Scientist: The target is a Gilvibacter protein annotated as a viral A-type inclusion protein, possibly just one domain of it. The site lies on its helices, and the binder is a nanobody.

Target sequence: MNLRHFLSVIVASLALLSCQNEMEAVVAVHDELMPKMTTISRLQEQLSESLPDSIRSEKQQAVIDELEAANDAMMDWMQDFGTAFDFEEINKGKPLTAAKQDSLKKYALSVQALKTQMLAAIANGQKAFETLKQNR

Starting nanobody: EVQLVESGGGLVQAGGSLRLSCAASGSISSVKLMGWYRQAPGKQRVVVASIDSDGDTAYSNSVKGRFTISRDNAKNTVYLQMNSLKPEDTAVYYCWLVGPRGLFYWGQGTQVTVSS

Folding the sequences together gives this model.
């Protein structure tokens, strides 16, 4: 094995580790966000029960809609992600094609945007619910 | 890999009941979150019910008190008992489950039609 072949093997190995690291980072955010779906559903439920349609302000309705939209976005993201990558690529470290490596970078960005959306919806929903409790 | 198959849909009069079943091709005992969503033609999906591994449930406001989600880990099956059905409940109903590591599974759906 000459020096050029040895260096080529090292570069290829580092590229594979970089792709595996990025997949793990995306998966870690998904796993962090999954239990927040339950938090969002319960908060949406609490607000809807406390604010029947006849007394709900436009601002309160927007908070309820934001919670629903956040869970819908999580469902959409998961469906798209599961269509883009197969089980072996997600769970077994199967190498990605160049096109799938480019897609993974997009999912790395979109999962962060999703996290921001879900956390904001939860914060706004919690604030709205606490305001209701204080105004009683 | 898990496959999900929904059944139990059909045509029913308003006020009637249906029980949907979702058979999984593998064990659901380790699944941490699963549920049902519905989609009417030309509309966005709506999550109607979920159940976690502790058995805790959540429902959309539109179905709370009328629908009950349950899971039978021994049979690898999820159920949706739908009572007091209304025309606005008309949709294709899909069961879904969230696996670890970004895995998400859903079935082909079962049609529920509620006539007035």
């Amino acid at each position: 094995m000459n020096l050029r072949h040895f260096l080529s093997v090292i570069v290829a190995s580092l590229a594979l580790l970089s792709c595996q690291n990025e997949m793990e980072a995306v998966v870690a955010v998904h796993d962090e966000l999954m239990p927040k779906m339950t938090t969002i559903s319960r908060l949406q439920e609490q607000l809807s029960e406390s604010l029947p349609d006849s007394i709900r302000s436009e601002k309160q309705q927007a908070v309820i809609d934001e919670l629903e939209a956040a869970n819908d976005a999580m469902m959409d993201w998961m469906q798209d992600f599961g269509t883009a990558f197969d089980f072996e690529e997600i769970n077994k470290g199967k190498p990605l094609t160049a096109a799938k490596q480019d897609s993974l970078k997009k999912y790395a960005l979109s999962v962060q945007a999703l996290k921001t959306q879900m956390l904001a919806a939860i914060a706004n929903g919690q604030k709205a619910f606490e305001t209701l409790k204080q105004n009683r | 890999e898990v496959q999900l198959v929904e059944s139990g849909g059909g045509l029913v009069q308003a006020g009637g009941s249906l029980r949907l079943s979702c058979a999984a091709s593998g064990s659901i005992s380790s699944v941490k979150l699963m549920g049902w969503y519905r989609q009417a033609p030309g509309k966005q999906r709506v999550v109607v019910a979920s159940i976690d591994s502790d058995g805790d449930t959540a429902y959309s406001n539109s179905v709370k008190g009328r629908f009950t989600i349950s899971r039978d880990n021994a049979k690898n099956t999820v159920y949706l008992q739908m009572n007091s059905l209304k025309p606005e409940d008309t949709a294709v109903y899909y069961c879904w489950l969230v696996g670890p590591r970004g895995l998400f599974y859903w079935g082909q759906g079962t049609q529920v039609t509620v006539s007035s």

How do they meet?

Colleague: All the structures and binding effects here are predicted by computation, not measured. Numbering runs sequentially along each chain, without an antibody scheme. The nanobody's CDR1 and CDR3 loops and framework cover a nonpolar patch formed by target Met34, Met37, Met75 and Met78. Binder Arg45, Asp56, Lys64 and Arg101 add salt bridges.

Scientist: We'll compare each binder mutant with the parent sequence, meaning the best design so far. What does p.Gly102Ala do in CDR3?

Colleague: The calculation favors it, and it becomes the parent sequence. Glycine offers a backbone hydrogen bond to target His30. Alanine's backbone bonds to target Asp31, and the residue rests against His30 and Phe81. Its methyl group probably fills a small space beside those rings.

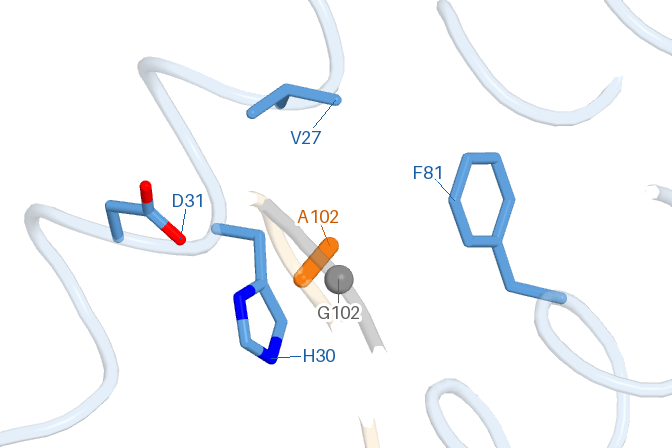
The p.Gly102Ala site with target Val27, His30, Asp31 and Phe81, showing the old residue in gray, the new in orange and the target in blue. Only one of the repeated predictions is pictured each time, with dashes for its possible hydrogen bonds; the description keeps to bonds found in a majority of the models.

Scientist: What about p.Tyr59Lys in CDR2 with p.Arg101Glu and p.Phe104Leu in CDR3?

Colleague: That mutant is strongly disfavored. No reliable pose emerges, so only the old contacts offer clues. Binder Arg101 pairs with target Glu24, which glutamate might repel, and binder Phe104 covers target Met75, Met78 and Gln79. Binder Tyr59 only grazes target Glu45, but no mutation can be singled out.

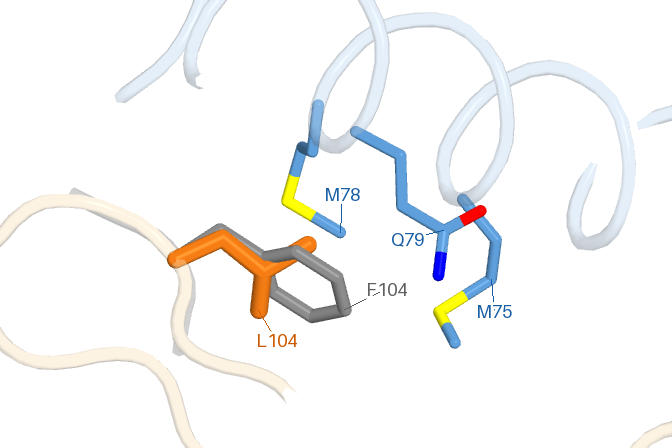
The p.Phe104Leu site with target Met75, Met78 and Gln79, the mutant superimposed on the earlier design's pose.

Scientist: And p.Ser50Asp and p.Asp56Trp in CDR2, with p.Leu103Ile in CDR3?

Colleague: The calculation disfavors them. Binder Asp50 gains a hydrogen bond to target Ser41, but position 56 trades its salt bridge with target Arg42 for packing. Leucine at 103 lies against target Phe87 and Ile90, whereas isoleucine only brushes His30 and Phe87, perhaps because it branches nearer the backbone.

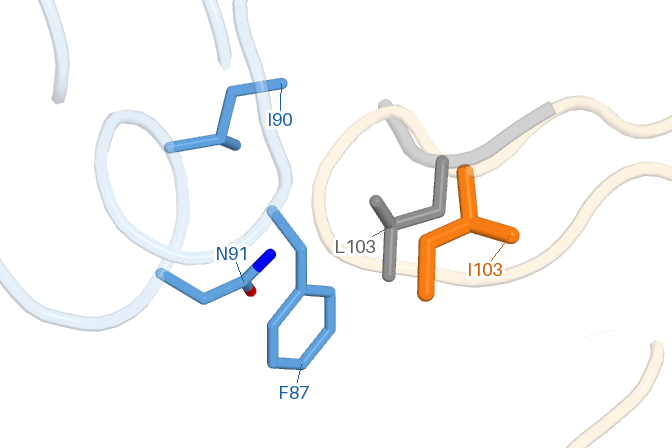
The p.Leu103Ile site with target Phe87, Ile90 and Asn91.

Scientist: How do p.Leu33Gln, p.Asp52Phe and p.Leu103Tyr fare, one in each CDR?

Colleague: They are heavily disfavored. Glutamine still meets target Met37, tyrosine still meets target Phe87 and Ile90, and phenylalanine makes fuller contact with target Thr38. Binder Arg101 loses its backbone hydrogen bond to target Asp31, but the contacts hardly explain so large a drop.

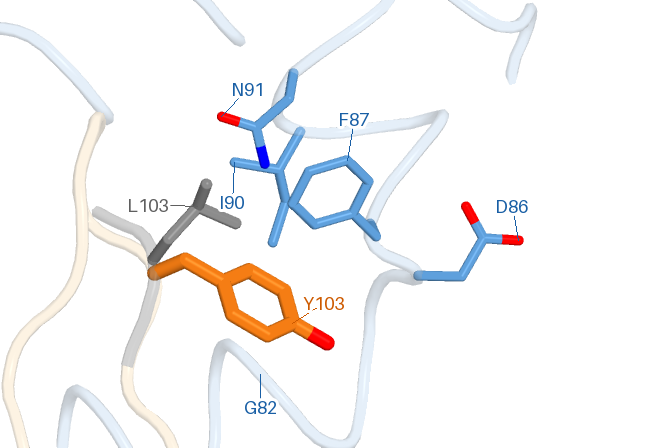
The p.Leu103Tyr site with target Gly82, Asp86, Phe87, Ile90 and Asn91.

Scientist: What about p.Thr57Ile alone, in CDR2?

Colleague: It is neither favored nor disfavored, so the parent sequence stays. Both residues only skim target Arg42 and Glu45.

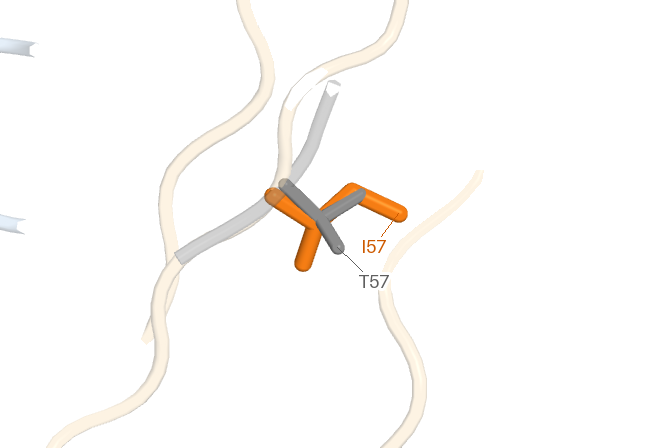
The p.Thr57Ile site, with no target residue near enough to draw.

Scientist: And p.Ser29Thr in CDR1?

Colleague: The calculation is indifferent, and serine stays. Neither residue touches the target consistently, though elsewhere binder Thr57 gains a backbone hydrogen bond to target Arg42.

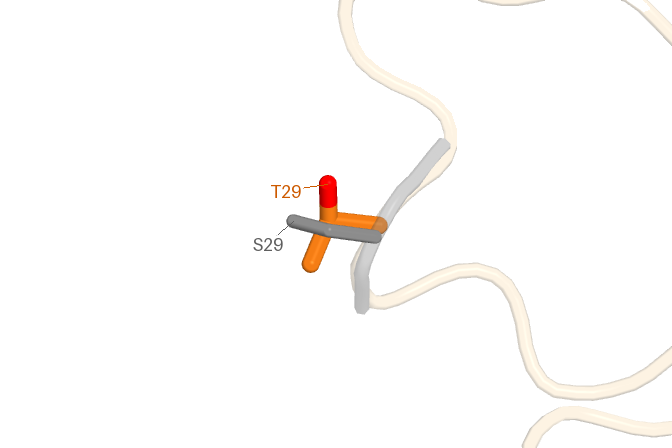
The p.Ser29Thr site, with no target residue within drawing range.

Scientist: What happens with p.Asp56Gln and p.Thr57Met?

Colleague: The pair is favored and joins Ala102 in the parent sequence. Glutamine lies against target Arg42 in place of the salt bridge. The backbones of binder Met57 and Tyr59 now hydrogen-bond to target Arg42 and Glu45, respectively, while binder Tyr37 loses its bond to target Gln79. CDR2 may sit better against the helix, though the credit can't be divided.

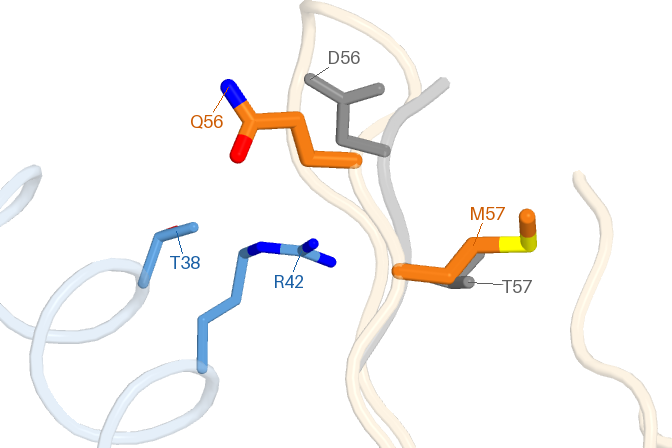
The p.Asp56Gln and p.Thr57Met sites with target Thr38 and Arg42.

Scientist: How about p.Ser50Glu with p.Arg101Ile?

Colleague: The calculation strongly disfavors it. Glutamate adds a hydrogen bond to target Ser41. Isoleucine, however, meets only target Asn91, giving up arginine's salt bridge to Glu24, contact with Val27 and hydrogen bonds to Asp31 and Ile90. Losing that network plausibly outweighs the gain.

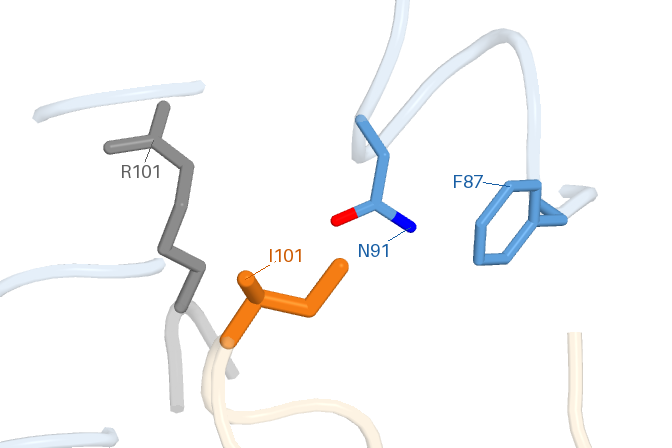
The p.Arg101Ile site with target Phe87 and Asn91, the old binder superimposed on the new pose.

Scientist: What does p.Phe104Pro do?

Colleague: It is sharply disfavored, and the nanobody can't be placed with confidence. Proline removes the aromatic ring covering target Met75, Met78 and Gln79, and it also constrains the backbone. Either effect could be responsible.

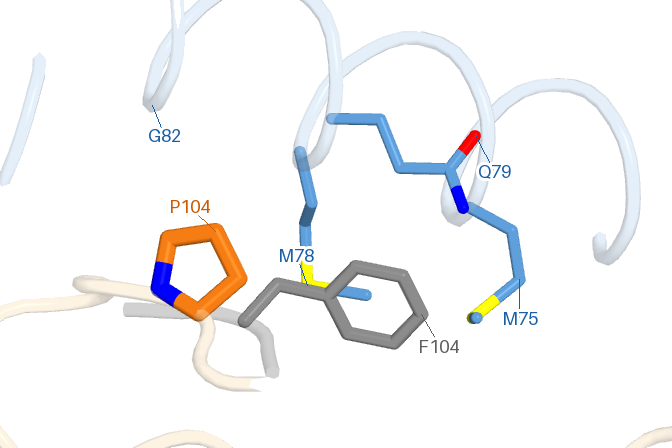
The p.Phe104Pro site with target Met75, Met78, Gln79 and Gly82.

Scientist: And p.Asp52Thr, p.Pro100Arg and p.Ala102Gly together?

Colleague: They are disfavored by a wide margin, with no dependable pose. The reversion removes the methyl group beside target His30 and Phe81. Binder Asp52 and Pro100 scarcely reach the target, although proline may help shape CDR3, so the cause remains unresolved.

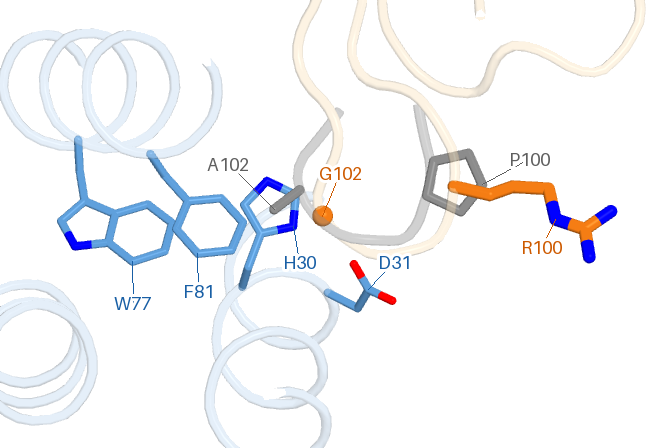
The p.Ala102Gly and p.Pro100Arg sites with target His30, Asp31, Trp77 and Phe81.

Scientist: What of p.Ser50Phe, p.Arg101Lys and p.Ala102Val?

Colleague: They come out about even and aren't kept. Lysine loses arginine's links to target Glu24 and Ile90. Meanwhile, phenylalanine spreads over target Met37, Thr38 and Ser41, and valine reaches target Val27 as well as His30 and Phe81, though without alanine's backbone bonds. New packing may offset the lost polar contacts.

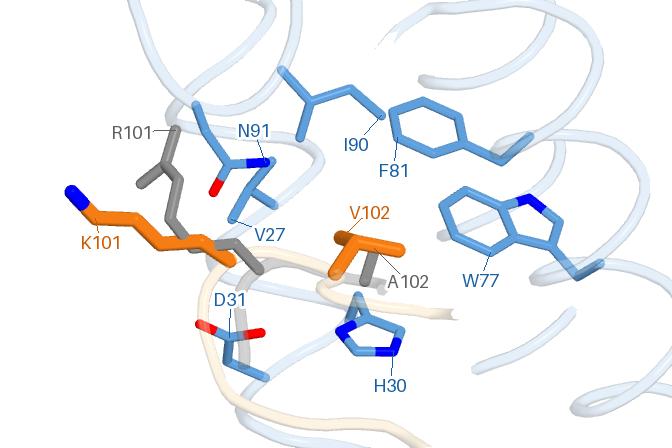
The p.Ala102Val and p.Arg101Lys sites with target Val27, His30, Asp31, Trp77, Phe81, Ile90 and Asn91.

Scientist: How does p.Leu33Tyr with p.Ala58Tyr compare?

Colleague: The calculation heavily disfavors that mutant. Binder position 33 leaves target Met37 and only grazes Thr38. Binder Tyr58 touches target Ser41 and Gln44, but its CDR2 neighbors lose their backbone bonds to target Arg42 and Glu45. One or both rings may be too bulky for a close fit.

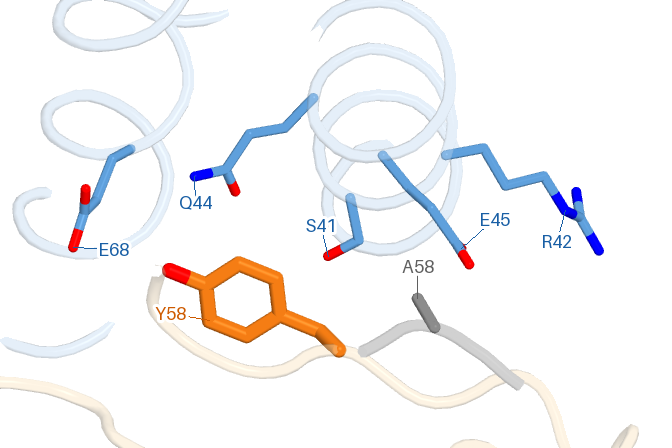
The p.Ala58Tyr site with target Ser41, Arg42, Gln44, Glu45 and Glu68.

Scientist: And p.Gly99Thr with p.Arg101Lys, both in CDR3?

Colleague: They are strongly disfavored. Lysine again lacks the links to target Glu24 and Ile90, and threonine offers only a faint contact with target Met34. Binder Tyr59 and Ala102 also lose backbone bonds to target Glu45 and His30, respectively. Here there seems to be little to compensate.

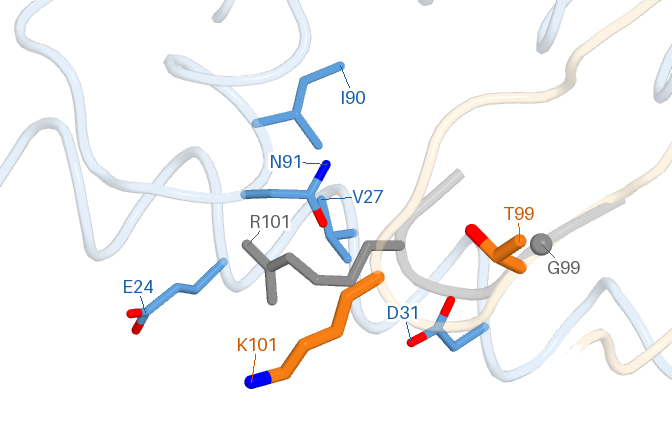
The p.Arg101Lys and p.Gly99Thr sites with target Glu24, Val27, Asp31, Ile90 and Asn91.

Scientist: What about p.Met57Ile?

Colleague: The calculation has no clear preference, so methionine stays. The hydrogen bond to target Arg42 persists. It comes from the binder's backbone, which may be why the side chain matters little.

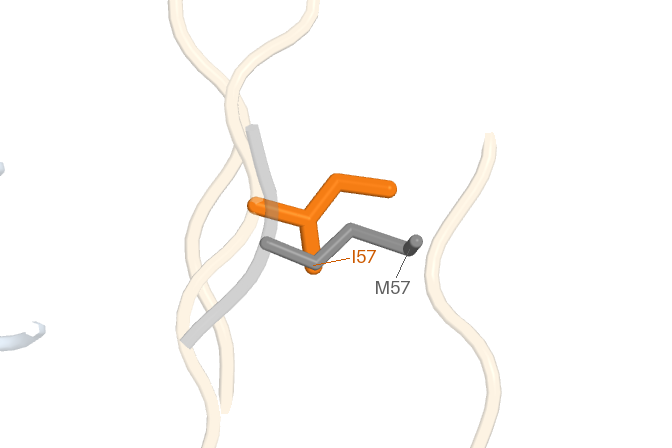
The p.Met57Ile site, with no target residue close enough to show.

Scientist: And p.Val98Ala with p.Arg101Lys?

Colleague: The result is roughly neutral, leaving the parent sequence unchanged. Alanine keeps target Met34 but loses Met78, and lysine retains only the backbone bond to target Asp31. Framework contacts rearrange around target Asp72 and Gln79, but that doesn't clearly explain the tolerance. The salt bridge to target Glu24 appears dispensable in some settings.

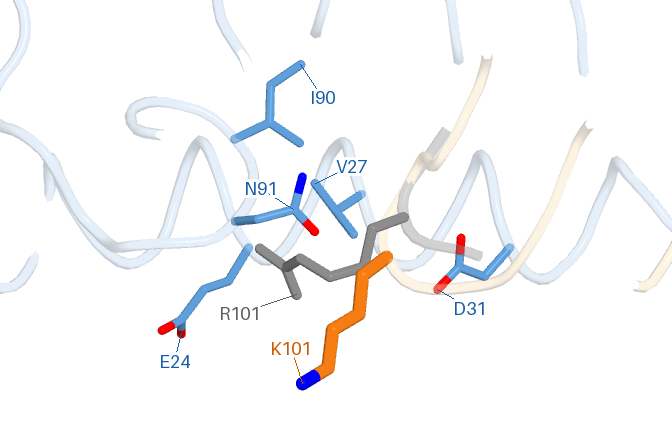
The p.Arg101Lys site with target Glu24, Val27, Asp31, Ile90 and Asn91.

Scientist: How do p.Trp96Val and p.Tyr105Asp fare, at the ends of CDR3?

Colleague: They are sharply disfavored, and no trustworthy pose results. In the parent sequence, Trp96 rests on target Met75, while Tyr105 just brushes target Phe87. Removing both aromatics could cost packing or loop support.

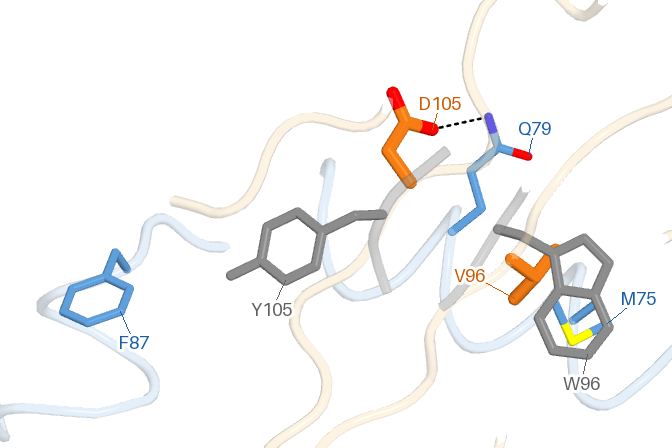
The p.Trp96Val and p.Tyr105Asp sites with target Met75, Gln79 and Phe87.

Scientist: What about p.Lys32Met, p.Ala58Val and p.Gly99Leu?

Colleague: The calculation favors them, and all are kept. In CDR1, methionine touches target Asp31 as well as Met34, and in CDR2, valine reaches target Arg42 as well as Ser41. Binder Leu33 gains contact with target Met34, and binder Gln56 with target Thr38. Binder Leu99 has no lasting contact, and Ala102 loses its backbone bond to target His30. Broader packing probably helps, but no mutation is tested alone.

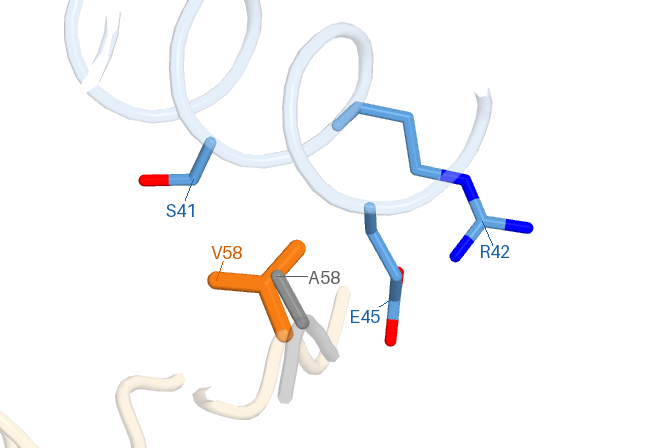
The p.Ala58Val site with target Ser41, Arg42 and Glu45.

Scientist: Which design comes out best overall?

Colleague: That one, carrying p.Lys32Met, p.Asp56Gln, p.Thr57Met, p.Ala58Val, p.Gly99Leu and p.Gly102Ala. It is strongly favored over the start, and its interface is predicted with confidence.

Final nanobody: EVQLVESGGGLVQAGGSLRLSCAASGSISSVMLMGWYRQAPGKQRVVVASIDSDGQMVYSNSVKGRFTISRDNAKNTVYLQMNSLKPEDTAVYYCWLVLPRALFYWGQGTQVTVSS

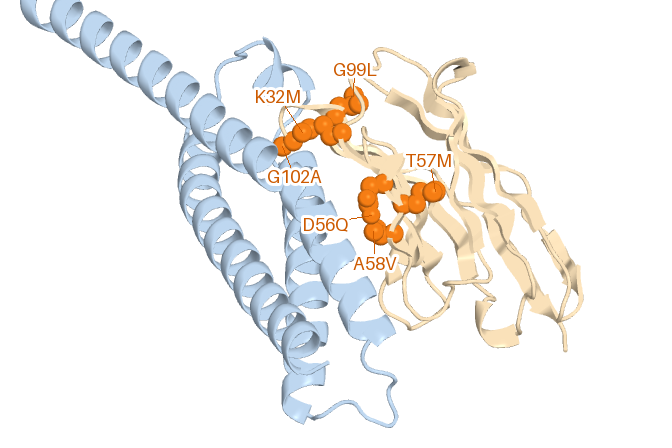
The final complex, with the target in pale blue, the binder in pale orange and side chains that differ from the start as orange spheres.

Scientist: So what does this target want from a binder?

Colleague: The predictions favor nonpolar cover for its methionines, from aliphatic side chains at binder positions 32, 33 and 98 and aromatics at 96 and 104. They prefer alanine to glycine at 102, beside target His30 and Phe81, and retain leucine at 103 against target Phe87 and Ile90. In CDR2, the favored combinations place glutamine at 56 and a compact valine at 58 along the helix bearing target Thr38, Ser41 and Arg42.

Around that core, the favored design sets positive charges against acids: binder Arg45 with target Asp76, binder Lys64 with target Glu45 and Glu49, and binder Arg101 with target Glu24. Of these, only position 101 is varied, and lysine is sometimes tolerated there.

The predictions argue against proline at binder position 104. They also disfavor mutants with glutamate or isoleucine at 101, replacements for Leu33, Trp96 or Leu103, or tyrosine at 58, though those warnings rest on combined mutations.